# Mutating a nanobody against a bacterial phosphatase-domain protein

The target was a bacterial phosphotyrosine protein phosphatase I domain-containing protein, possibly just one domain of it.

Target sequence: MNLMLNGLTNSKDTFSIQSRWFSQGGYFPPFLIFMNALFICSRNQWRSPTAETVFRRYPNVQARSAGTSPNARHTVSINDIAWADKIFVMEQKHKSRLQAQFPRALQYKEMIVLDIPDDYRYMDEELIEILKESVEPYLSR

Starting nanobody, 115 residues: QVQLVESGGALVQPGGSLRLSCAASGFTGPVLSMRWYRQAPGKEREWVAGMRMRSGSLSYEDSVKGRFTISRDDARNTVYLQMNSLKPEDTAVYYCNVYRGRGYWGQGTQVTVSS

The site was largely acidic, spanning target loop residues D115, P117, D119, Y120 and D124, a helical face bearing E126, E129, I130, E133 and S134, and a helical patch around Q92 and S96. All three nanobody CDRs touched the target, as did framework residues Y37, E44, R45, W47 and W105. Numbering is sequential along each chain and follows no antibody scheme.

All structures, gains and losses here were computational estimates rather than measurements. The starting nanobody served as the initial working design.

## S59K and Y99F

If S59K and Y99F were applied to the binder, the prediction went, binding would go down. S59 in CDR2 had hydrogen-bonded to and rested against target D119. Y99 in CDR3 had lain on target I130 and E133, hydrogen-bonding to S134 and the I130 backbone. Phenylalanine lacks tyrosine's hydroxyl and lysine is much longer than serine, so either could have disrupted those bonds, but the mutant could not be placed reliably.

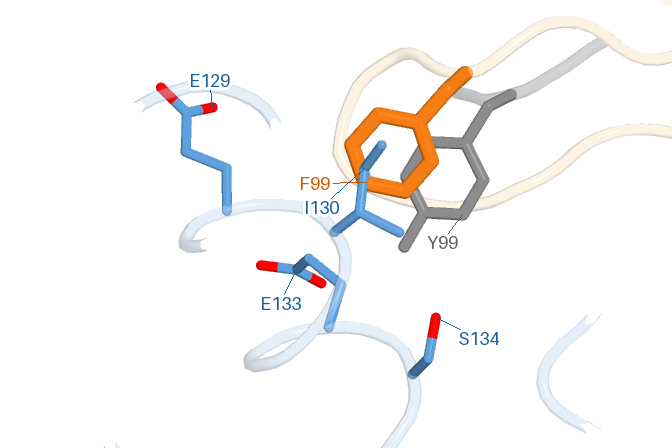
Y99F near target E129, I130, E133 and S134, with the old side chain gray, the new one orange and target residues blue. Throughout, dashed lines are the polar contacts of just the one model drawn; the text goes by what most predictions agree on, which may be fewer bonds.

## L32S and Y99R

Scoring L32S with Y99R suggested poorer predicted binding. L32 in CDR1 had leaned on target E129, and serine offers less packing surface. Arginine at 99 might have complemented target E133, but sacrificed the aromatic ring over I130. Without a dependable pose, lost packing was only an inference.

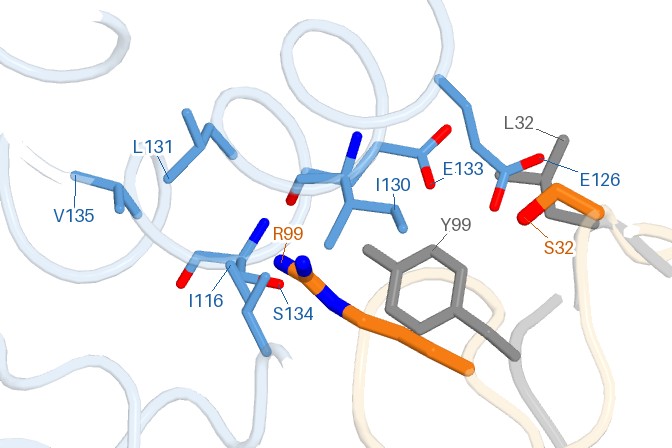
Y99R and L32S laid onto the earlier pose, near target E126, I130, E133 and S134.

## R52H and S59H

The calculation placed R52H with S59H below the working design. R52 in CDR2 had formed a salt bridge with target D124, hydrogen-bonded to the D119 backbone and packed against Y120 and E126. The new contacts were uncertain, but histidine, shorter and mostly neutral, seemed unlikely to do all that.

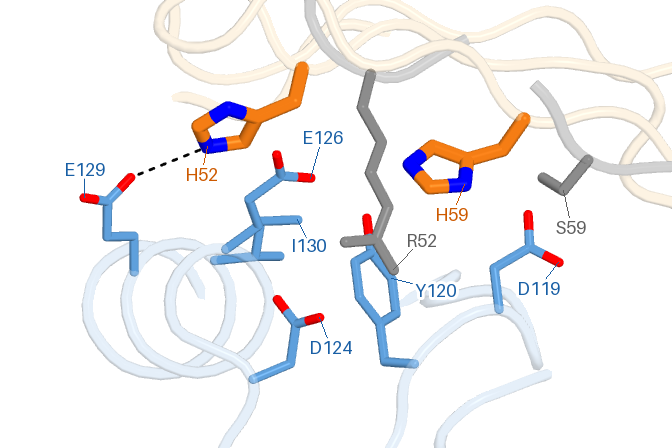
R52H and S59H with target D119, Y120, D124 and E126.

## L32R and Y99S

As I read the prediction, L32R with Y99S was a loss for binding. Arginine could in principle have paired with target E129, though no convincing complex emerged to show it. Serine at 99 kept a hydroxyl, but probably lacked the reach and surface to cover target I130 and E133.

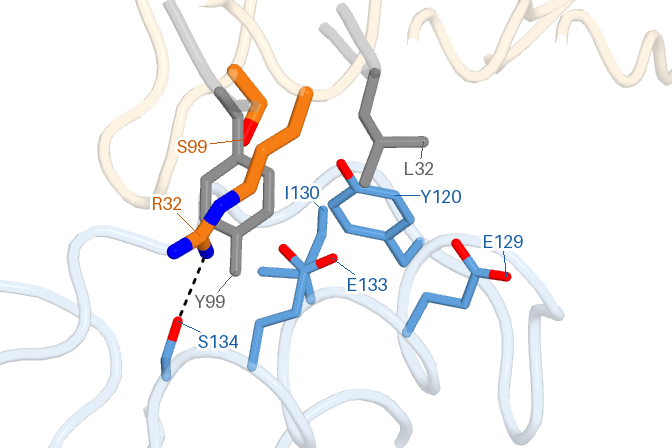
L32R and Y99S beside target E129, I130, E133 and S134.

## R52K and Y99I

Set against the working design, the R52K and Y99I mutant was predicted to be inferior. Lysine preserved the charge facing target D124 but not arginine's flat, multiply hydrogen-bonding tip. Isoleucine stayed hydrophobic but had neither ring nor hydroxyl. Either difference could have mattered, and the binding geometry remained unsettled.

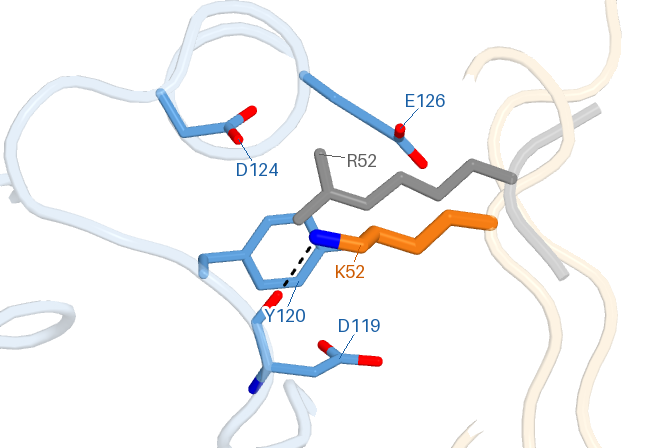
R52K with target D119, Y120, D124 and E126.

## L32V and G101N

With L32V and G101N applied, binding was expected to fall. G101 in CDR3 had only grazed target E133, and valine merely shortened the side chain against E129. Those modest contacts did not explain the result, and the mutant gave no trustworthy pose.

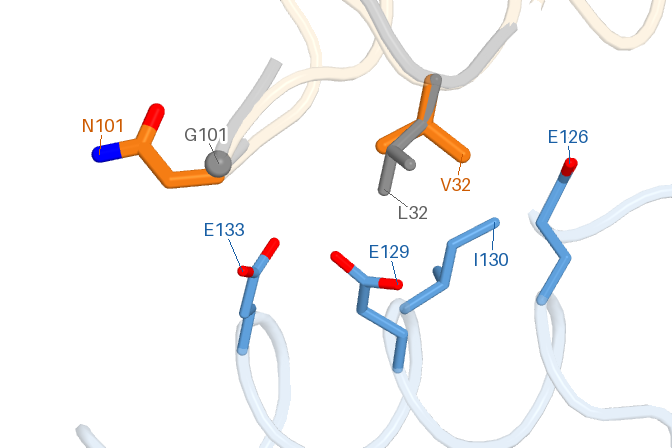
L32V and G101N superimposed on the earlier pose, near target E129, I130 and E133.

## S59R and Y99P

Scoring S59R with Y99P pointed to weaker modelled binding. Arginine offered a charge for target D119 in place of serine's short hydrogen bond. Proline removed the aromatic ring from the target helix and may have distorted CDR3, although the model was too uncertain to tell.

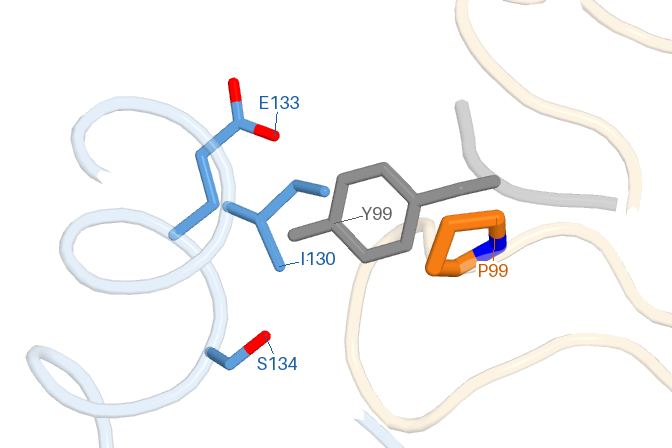
Y99P laid onto the earlier pose beside target I130, E133 and S134.

## R52K and S59A

R52K with S59A ranked below the working design in the prediction. Both original side chains had contacted target D119. Alanine removed a hydroxyl and lysine offered fewer hydrogen-bond donors, so I suspected a looser hold on that loop, with no reliable structure to check against.

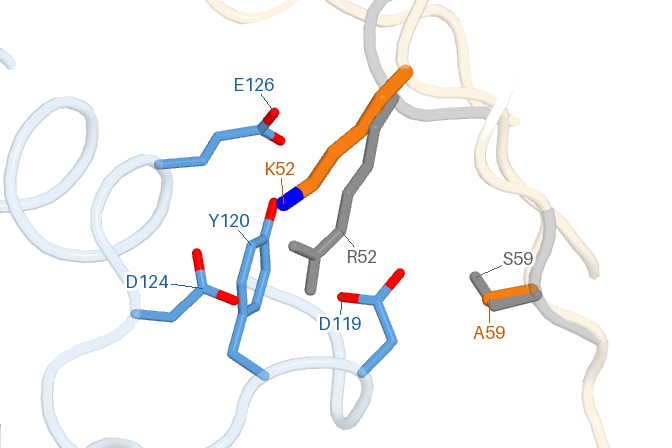
R52K and S59A overlaid on the earlier pose, with target D119, Y120, D124 and E126.

## R52E and G101D

To my eye, R52E with G101D was a predicted loss. The new side chains could not be located with confidence, but position 52 had faced target D124 and E126, and position 101 had been near E133. Repulsion between like charges was a natural explanation.

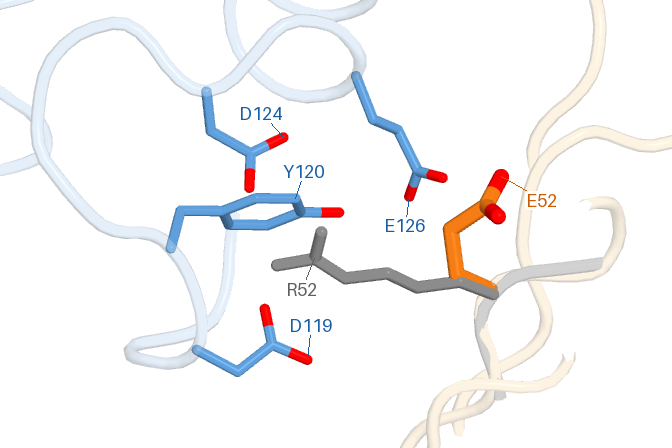
R52E placed on the earlier pose among target D119, Y120, D124 and E126.

## L32A and R35P

Compared with the working design, the L32A and R35P mutant had inferior computed binding. Binder R35 had hydrogen-bonded to the backbone of target D115 and lain against P117. Proline cannot donate that bond and may have disturbed the nanobody's strand, while alanine left less to pack against target E129. The mutant's orientation was unresolved.

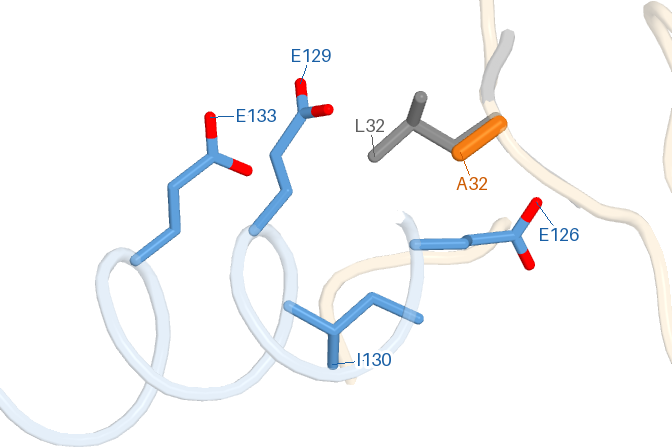
L32A on the earlier pose, near target E126, E129, I130 and E133.

## L32F and R52I

If the binder took L32F and R52I, binding was predicted to drop. Isoleucine could not replace the salt bridge to target D124, and any extra packing from phenylalanine near E129 apparently did not compensate. No well-defined complex was available to separate the effects.

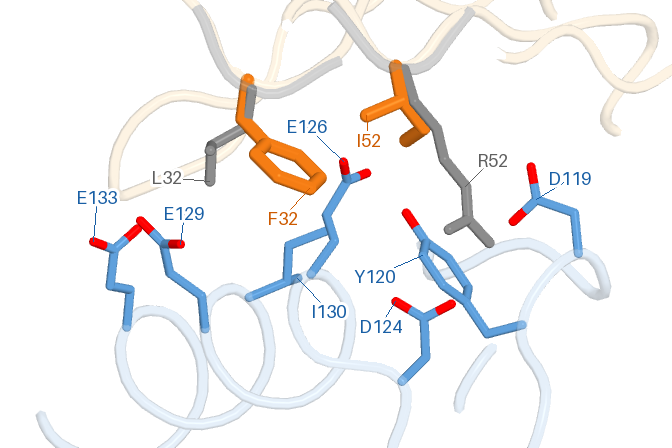
R52I and L32F laid onto the earlier pose, with target Y120, D124, E126 and E129.

## R52Y and R54T

Scoring R52Y with R54T suggested a decline in predicted binding. R54 in CDR2 had formed a salt bridge with target E129, so this mutant removed the charged partners of both D124 and E129. Its placement was doubtful, but neutral hydroxyls were presumably poor substitutes.

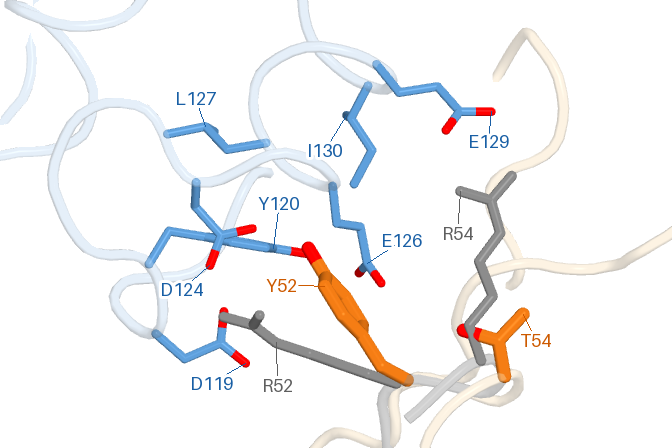
R52Y and R54T superimposed on the earlier pose, near target Y120, D124, E126 and E129.

## R52Q and R54Q

Modelling put R52Q with R54Q below the working design, which was still the starting nanobody. Glutamine can hydrogen-bond but cannot form salt bridges with target D124 or E129. The result fitted a need for positive charge in CDR2, though the new contacts could not be established.

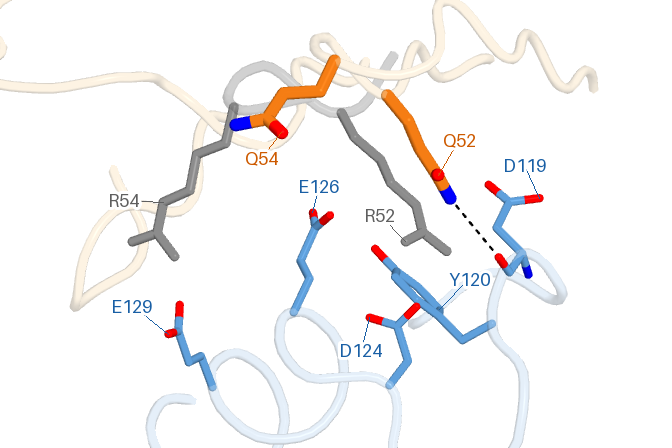
R52Q and R54Q with target D119, Y120, D124, E126 and E129.

## Y99W and R100A

The way I saw it, Y99W with R100A was a large predicted gain for binding. W99 gave up tyrosine's hydrogen bonds to target S134 and the I130 backbone, but packed across I130, E133 and S134 and hydrogen-bonded to E133. The indole plausibly suited this helix by combining a broad aromatic face with a donor, which no earlier replacement at 99 had done.

Binder position 100 had no persistent target contact before or after. Removing its arginine could still have influenced CDR3, so neither mutation could take sole credit. Both were carried into the new working design.

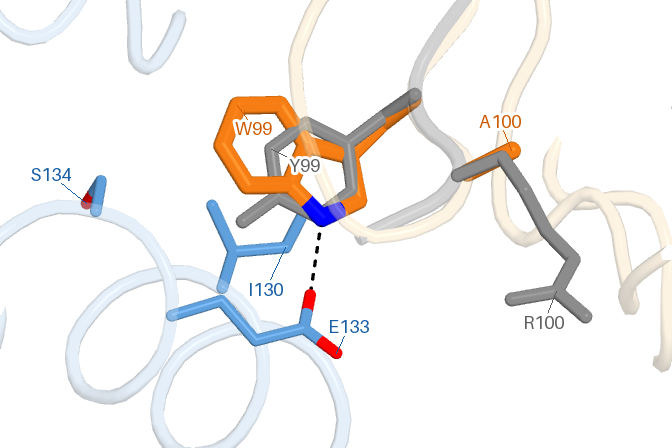
Y99W and R100A with target I130, E133 and S134.

## L32I and S59Y

Set against this new working design, the L32I and S59Y mutant was predicted to bind far worse. L32 had rested on target E129, and S59 had hydrogen-bonded to D119. Isoleucine branches closer to the backbone and tyrosine holds its hydroxyl much farther out, so either might have fitted badly. No credible pose showed which.

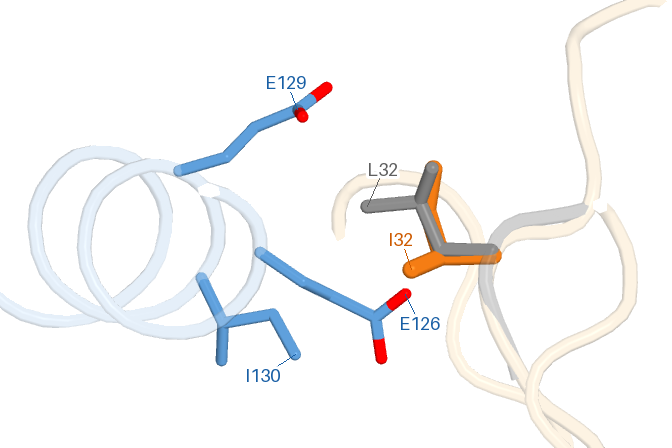
L32I overlaid on the earlier pose beside target E126, E129 and I130.

## S33N and L58T

If S33N and L58T were added to the working design, binding was expected to go up. S33 in CDR1 had only brushed target E126, whereas N33 hydrogen-bonded to it, probably helped by its longer reach. Position 58 in CDR2 made no lasting target contact as leucine or threonine. The new bond was an attractive explanation, but the mutations were never tested apart. Both were kept.

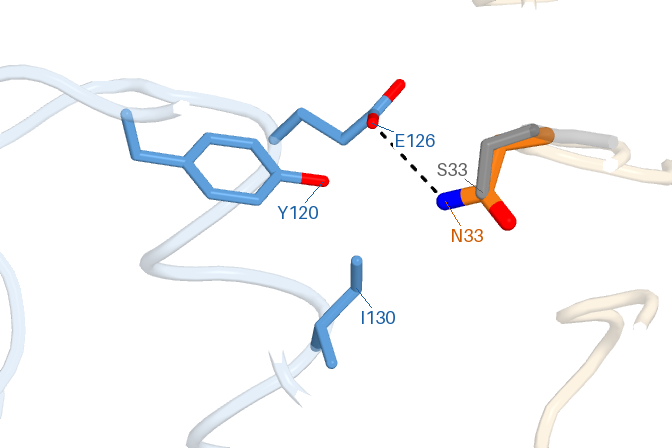
S33N with target Y120, E126 and I130.

## The resulting design and what the target wanted

The best design overall carried S33N, L58T, Y99W and R100A. It was predicted to bind far better than the start, with a confidently modelled interface.

Final sequence: QVQLVESGGALVQPGGSLRLSCAASGFTGPVLNMRWYRQAPGKEREWVAGMRMRSGSTSYEDSVKGRFTISRDDARNTVYLQMNSLKPEDTAVYYCNVWAGRGYWGQGTQVTVSS

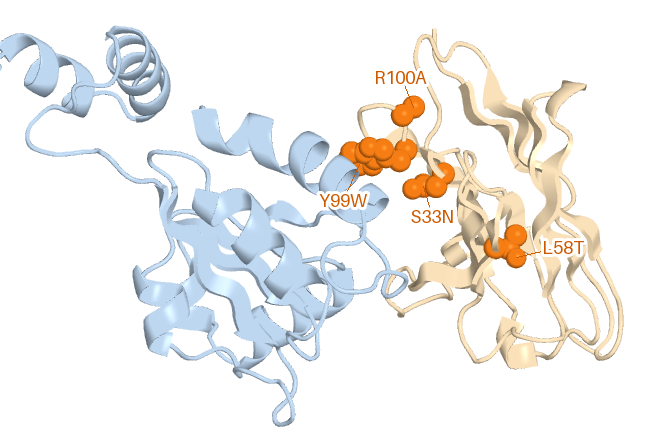
The whole final complex, with the target pale blue, the binder pale orange and side chains that differ from the start as orange spheres.

Along the target helix, the predictions favored tryptophan at binder position 99 to cover I130, E133 and S134, and asparagine at 33 to reach E126, accompanied by binder A100 and T58 respectively. They also favored keeping arginines at 52 and 54 for target D124 and E129, leucine at 32 against E129, and a small hydroxyl at 59 for D119. Since every mutation came in a pair, these individual preferences remained inferences.

Other unchanged residues completed the modelled interface. Binder R35, Y37, R45 and W105 gathered around target D115, with R35 also contacting P117 and Y120. Binder W47 lay against target P117 and D119, and binder E44 met target Q92, K93 and S96. Of these, only R35 was ever mutated.

The predictions disfavored pairs that replaced the CDR2 arginines, added acids opposite this acidic surface, introduced proline at contact positions, altered L32 or S59, or left position 99 without an aromatic side chain able to donate a hydrogen bond.